Designing a minibinder against a DUF4406 domain-containing protein

The target is a DUF4406 domain-containing protein from Flavobacteriaceae.

Target sequence: MKQKIYIAGKVTGLPPEEVAAKFATTCARVAMEGLEPISPIEVVNNPEAEWNSAMKQCLNALMKCDAVLAMPCYEQSRGAKVELWLSFNLSIPVFFELEELKQWNNSRQPTQ

Starting binder sequence: SLQARAFERFYKVVAAEAFEVLAEIAELVENGEKDFSEEDLEAYEEYKEESEEIAADGAEVDFEDREEGMAIMNRAFPVLMPIYDLLN

In silico complex, binder last:
Amino acid sequence: MKQKIYIAGKVTGLPPEEVAAKFATTCARVAMEGLEPISPIEVVNNPEAEWNSAMKQCLNALMKCDAVLAMPCYEQSRGAKVELWLSFNLSIPVFFELEELKQWNNSRQPTQ
Amino acid sequence: SLQARAFERFYKVVAAEAFEVLAEIAELVENGEKDFSEEDLEAYEEYKEESEEIAADGAEVDFEDREEGMAIMNRAFPVLMPIYDLLN
């Protein structure tokens, strides 16, 4: 069963094309590892969404994820920080590097 | 552990940002670029003092101890939000 990985990062206040490219690149890298990336861009699917509504949708999606991968731009995102804070409160694993996420995924495989 | 390191890294980001925004507010006050009410200035001083206390206590936290890590994080994170409101 594929693990669902929430991709946390800055969406608002950036050019939409830059945002889409950043998330698409990270999602592709996560997918290459046999993991299911969950992008806030796809979850909200509305660049004009009001912040509270978008956050509710993203938090709902986060609740269904097995881990979080935070892109460096999260440091400039209030929403991403809320998501990380909640993740730590709920013991949802948080990774800042794809390599650490890969190692976590490998370590959870059952032994023989 | 990796998750304890991730937790500490995030805590440090939250704690440092509070001081960065407080410093920006202090500069605006000094330069007179924004009018702050007496109430806002009093709140600024209170948030500054609380942020300093949190940082001091956080320096002694063992993030391998989840209860200690959550305690300091849950003091730090709720303070950051009203500090942003003072800037705006």

All structures and binding effects described here are computed predictions, not measurements.

Round 1 makes the binder mutations A55->L, R66->E and N74->D. A55, in helix 2, has no steady contact with the target. In helix 3, R66 hydrogen-bonds to target S91 and the backbone of F88 and N89, while N74 hydrogen-bonds to target W85 and N89. The variant comes out behind in the prediction, so the starting design stays. L55 and E66 make no lasting contacts, and D74 only grazes its former partners. The lost arginine bonds are a plausible cause, since glutamate's charged side chain cannot donate to backbone carbonyls.

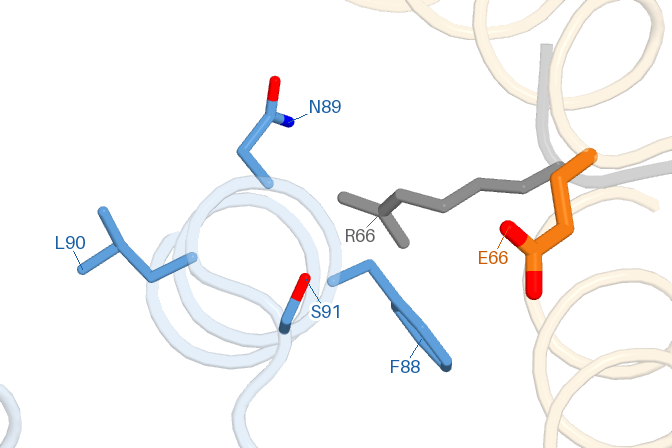
Binder R66->E beside target F88, N89 and S91, with the old side chain gray, the new one orange and target residues blue. Throughout, dashed lines are the polar contacts of just the one model drawn; only those that persist from model to model count as bonds in the text.

Round 2 tests N74->D alone, replacing the binder amide that bonds to target W85 and N89. Predicted binding is improved, and this becomes the best design so far. D74 holds no steady contact in this model, binder V13 gains packing on target Y74, and binder M73 leaves target W85. These contacts do not explain the gain, but the result suggests that round 1 suffered from its other mutations.

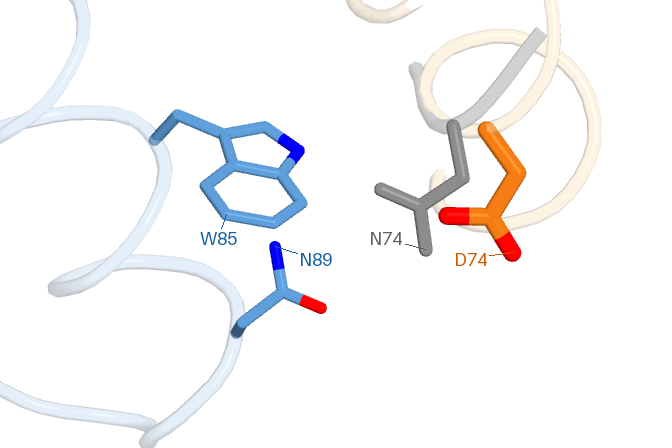
Binder N74->D with target W85 and N89.

Round 3 changes helix 1 with Q3->E, A6->V and V13->K. Q3 rests on target P93 and hydrogen-bonds to the V94 backbone, A6 lies against target F88 and F96, and V13 meets target Y74 and E75. The predicted loss is large, and the mutations are dropped. The variant cannot be placed reliably on the target, so its contacts are unknown. A branched valine may fit poorly beside the aromatic rings, but either new charge could also be responsible.

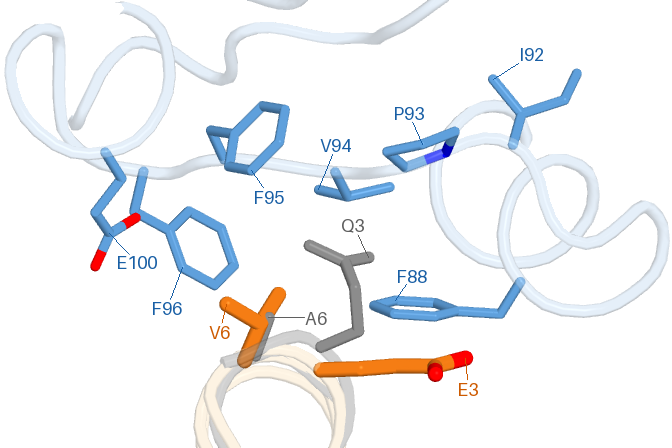
Binder A6->V and Q3->E near target F88, P93, V94 and F96.

Round 4 combines L2->R, A6->E and L80->N. Binder L2 lies against target F95 and E100, A6 against target F88 and F96, and L80 only brushes target K81. This variant comes out far behind in the prediction and is set aside. No dependable bound arrangement emerges. All three mutations make nonpolar side chains polar, and a carboxylate against two phenylalanines may be especially costly because it sheds water without gaining a partner.

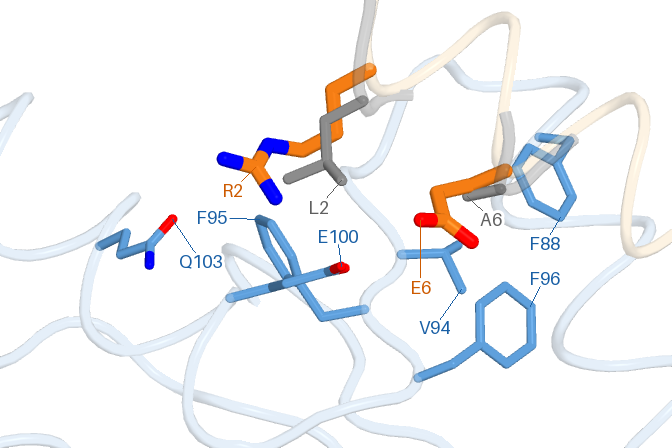
Binder A6->E and L2->R near target F88, F95, F96 and E100.

Round 5 pairs E38->D, at a helix 2 position with no steady target contact, with R66->E, at the arginine that bonds to target F88, N89 and S91. The pair is computed to be unfavorable and is not kept. Neither new residue engages the target, although binder M73 regains target W85. Both variants carrying E66 have lost ground, which points toward the missing hydrogen bonds, though neither isolates that mutation.

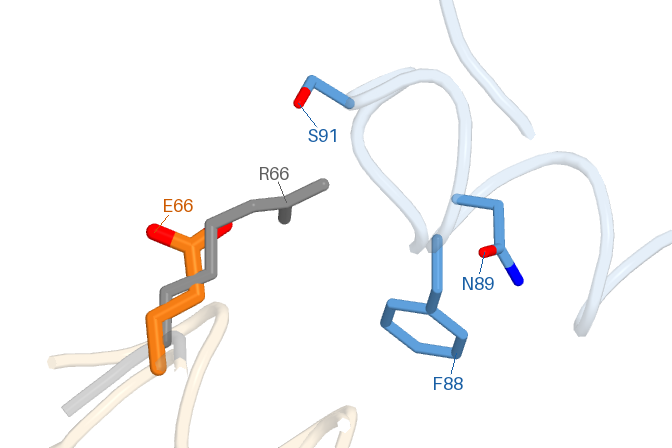
Binder R66->E with target F88, N89 and S91.

Round 6 makes L2->M and F7->I in helix 1, where L2 touches target F95 and E100, and F7 touches target F88. The modelled interface improves greatly, and both mutations join D74 in the best design so far. The new residues keep the same partners. In helix 3, binder M70 and M73 gain packing on target F88 and D74 bonds to target W85, while R66 loses its bond to the target N89 backbone. Perhaps the smaller isoleucine lets both helices close around F88, although the flexible methionine may share the credit.

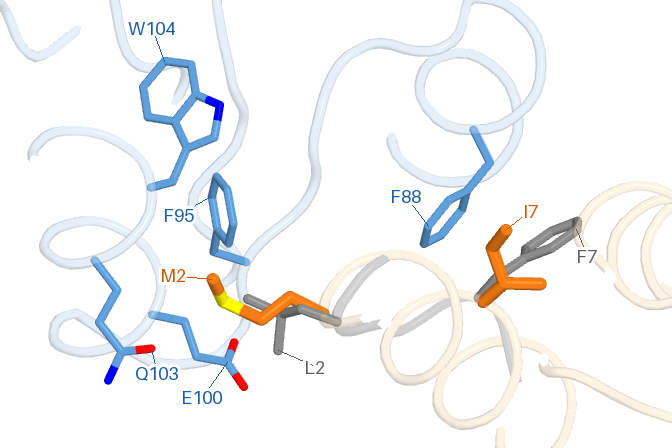
Binder L2->M and F7->I near target F88, F95 and E100.

Round 7 introduces V13->K and F77->D. Binder V13 sits against target E75, and F77, in helix 3, covers target K81, V82 and W85. Predicted binding is sharply reduced, and neither mutation is retained. K13 forms a salt bridge with target E75, and binder E17 forms one with target K81. However, D77 reaches only W85, binder Y84 loses target R78 and K81, and binder D85 loses its salt bridge to R78. The new ion pairs apparently cannot repay the loss of aromatic packing and the loosening of helix 3.

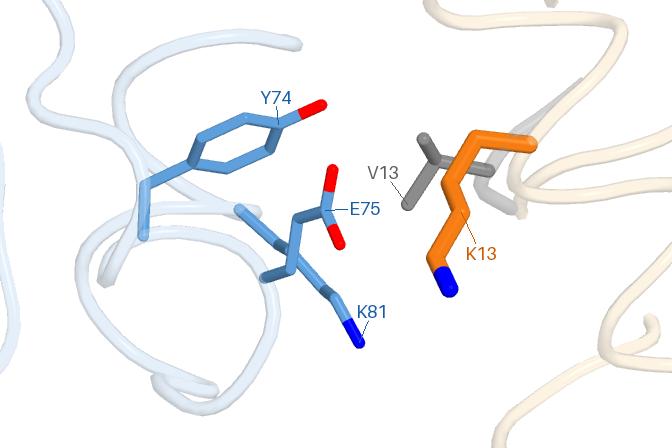
Binder V13->K with target Y74, E75 and K81.

Round 8 tries Q3->F, V13->H and M70->K. Binder Q3 contacts target P93 and the V94 backbone, V13 contacts target E75, and M70 lies on target F88 and N89. The result is a predicted loss, leaving the best design so far unchanged. F3 shifts to F88 without the backbone bond, H13 touches target E75 and K81, and K70 scarcely reaches the methionine's partners. Losing either the hydrogen bond or the methionine packing could account for this.

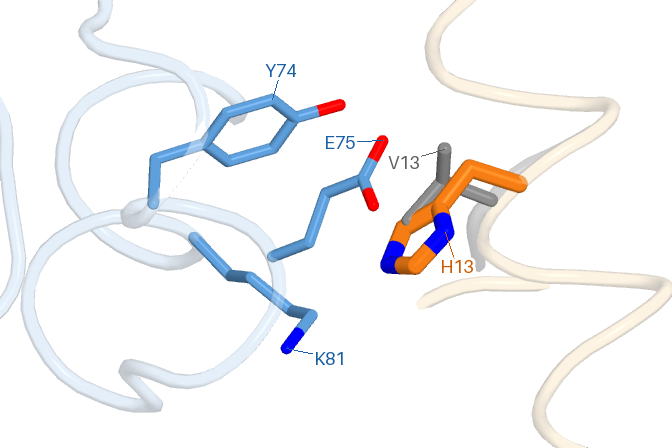
Binder V13->H with target Y74, E75 and K81.

Round 9 makes F10->Y and L80->Y. Binder F10 nestles among target Y74, K81, L84, W85 and F88, whereas L80 just grazes K81. The modelled interface deteriorates badly, and the pair is discarded. Y10 keeps those neighbors and adds a hydrogen bond to the K81 backbone, while Y80 finds no steady partner. Binder M81 gains packing on target K81, but F77 loses it, Y84 leaves target R78, and E17 approaches the like-charged target E75. Burying a hydroxyl in this largely nonpolar pocket may cost more than its bond returns, though Y80 could also disturb the fit.

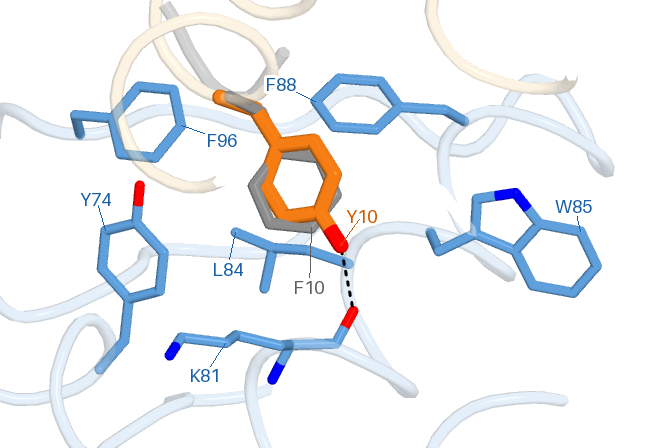
Binder F10->Y among target Y74, K81, L84, W85 and F88.

Round 10 combines I7->K, F10->Y and D74->H. Binder I7 rests on target F88, F10 fills its pocket, and D74 bonds to target W85 and N89. This set comes out behind in the prediction and is not carried forward. K7 still touches F88, Y10 again bonds to the target K81 backbone, and H74 bonds only to N89. Salt bridges form from binder R5 to target E100 and from binder E17 to target K81, but binder Y84 and D85 lose their polar links to target K81 and R78. Once more, added bonds along helix 1 seem not to offset a weakened helix 3.

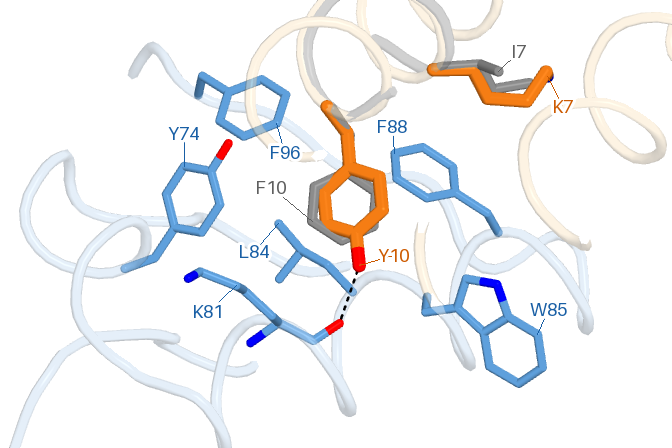
Binder F10->Y and I7->K near target Y74, K81, W85 and F88.

Round 11 makes Q3->L, A6->K and V14->L. Binder Q3 touches target P93 and bonds to the V94 backbone, A6 lies against target F88 and F96, and V14 has no steady contact. The combination is computed to be favorable, and all three enter the best design so far. L3 settles on F88, while K6 lies along F88, V94 and F96 and takes over the backbone bond. L14 reaches target K81, as do binder E17 and L80, although M70 leaves F88. Lysine probably suits position 6 because its hydrocarbon stem can cover the rings while its amine reaches a carbonyl. No single mutation can be credited, but position 6 evidently need not be small.

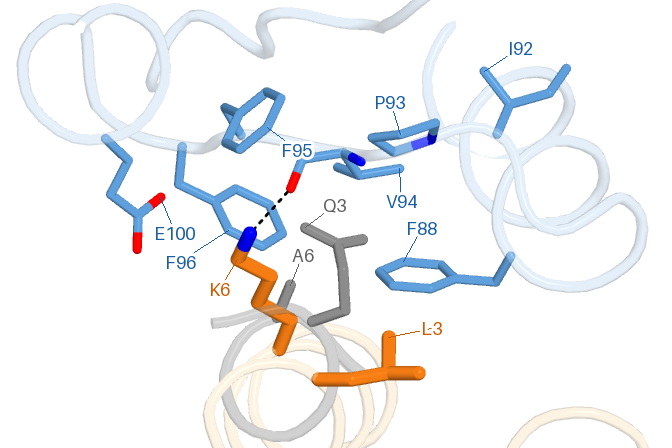
Binder A6->K and Q3->L near target F88, P93, V94 and F96.

Round 12 tests F10->I alone, at the binder residue surrounded by target Y74, K81, L84, W85 and F88. A large predicted loss follows, so phenylalanine stays. The model no longer settles on a trustworthy complex. Hydrophobicity alone appears insufficient here, since a short, branched side chain probably cannot fill the space of a flat ring.

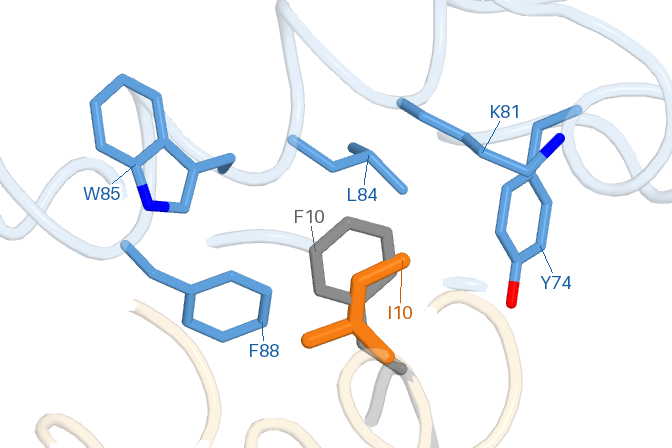
Binder F10->I among target Y74, K81, L84, W85 and F88.

Round 13 applies E17->K and L80->K to two binder residues that both lean on target K81. Predicted binding is greatly reduced, and both mutations are rejected. The binder's placement becomes too uncertain to read contacts from it. Repulsion is a reasonable inference, because both new lysines would flank a positive target residue.

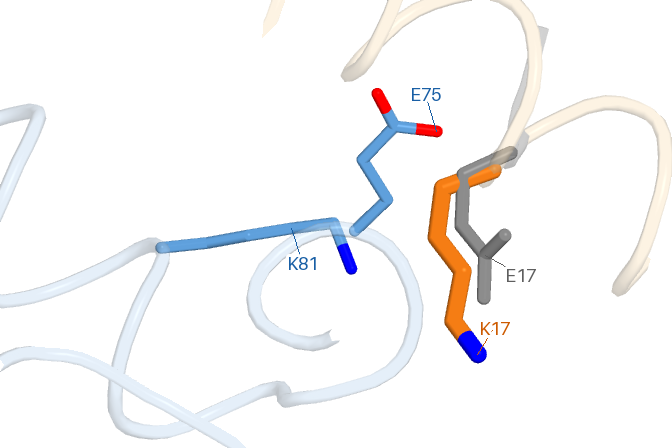
Binder E17->K, laid onto the earlier design's pose, with target E75 and K81.

Round 14 makes R9->L and E17->Y. Binder R9 lies on target F96 and forms a salt bridge with target E97, while E17 touches target K81. The pair is computed to be strongly unfavorable and is dropped. No reliable binding geometry is found. Leucine cannot preserve the salt bridge, and tyrosine replaces a complementary charge near K81 with bulk, so either could contribute.

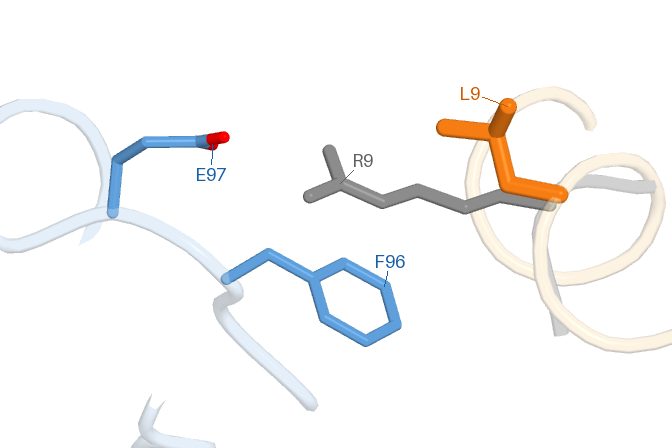
Binder R9->L, laid onto the earlier design's pose, with target F96 and E97.

Round 15 tries F10->E and F77->L. Binder F10 occupies the pocket that includes target Y74, W85 and F88, and F77 spans target K81, V82 and W85. The variant falls far behind in the prediction and is not kept. E10 hydrogen-bonds to Y74 but packs only against F88, and L77 misses K81. Binder R9 also loses its salt bridge, and V13 and L80 lose packing on target Y74 and K81 respectively. The likeliest explanation is a poorly filled pocket that now holds a charge, with the smaller L77 possibly adding to the cost.

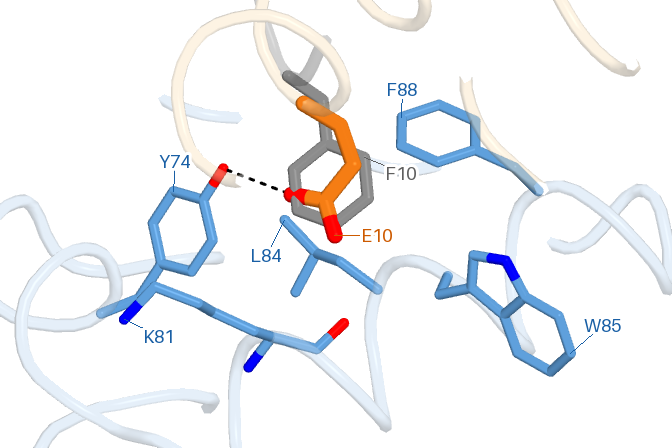
Binder F10->E among target Y74, K81, L84, W85 and F88.

Round 16 combines I7->L, L14->D and D74->L. Binder I7 touches target F88, L14 touches target K81, and D74 bonds to target W85 and N89. The modelled interface deteriorates severely, and none of the mutations is adopted. The predicted complex is too uncertain to show new contacts. Leucine at 74 cannot accept side-chain hydrogen bonds, and aspartate at 14 offers little packing surface and favors helices poorly, but these effects cannot be separated from the change of shape at 7.

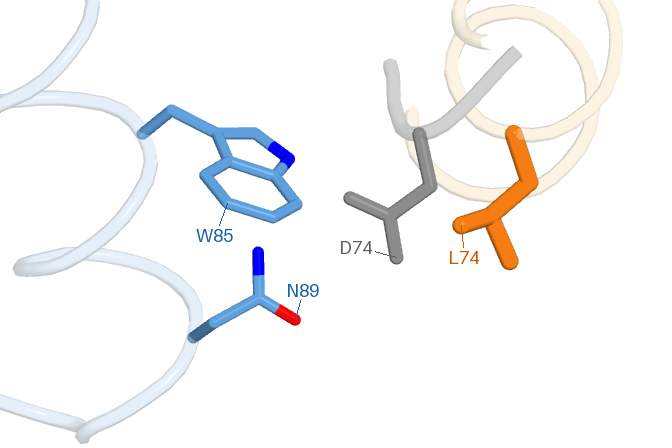
Binder D74->L, laid onto the earlier design's pose, with target W85 and N89.

The best design overall is the one from round 11, carrying L2->M, Q3->L, A6->K, F7->I, V14->L and N74->D. It comes out far ahead of the start in the prediction, and its interface is modelled with confidence.

Final binder sequence: SMLARKIERFYKVLAAEAFEVLAEIAELVENGEKDFSEEDLEAYEEYKEESEEIAADGAEVDFEDREEGMAIMDRAFPVLMPIYDLLN

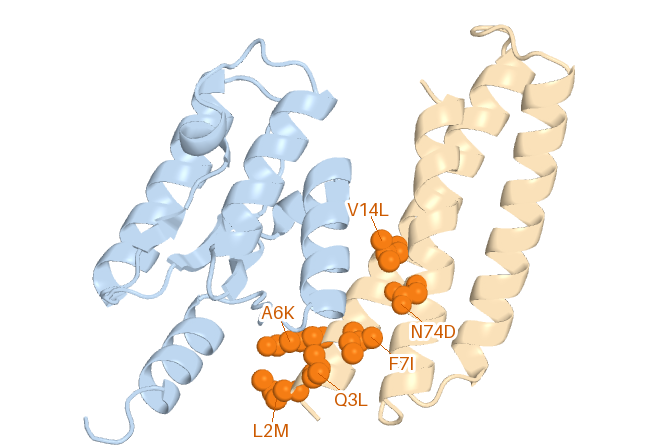
The whole final complex, with the target pale blue, the binder pale orange and side chains that differ from the start as orange spheres.

The predictions favor a binder whose helices 1 and 3 enclose target K81, W85 and F88. At the center they favor phenylalanine at binder position 10, which is supported by a single mutation, and at 77, where the evidence comes from combined mutations. Around these rings they favor nonaromatic hydrophobic side chains: binder L3, I7 and M73 on target F88, M70 on target N89, V13 on target Y74 and E75, L14 and L80 on target K81, and M2 by target E100.

The favored polar residues have specific partners. Binder K6 bonds to the target V94 backbone, R9 pairs with target E97, E17 lies beside target K81, D74 bonds to target W85 and N89, Y84 contacts target R78 and K81, and D85 pairs with R78. Arginine also looks preferable to glutamate at binder position 66, although it makes no steady contact in the final model. The predictions argue against replacing binder F10 and, less conclusively, against acidic residues at 6, 14 or 77, lysines flanking target K81, and any trade of central packing for extra salt bridges.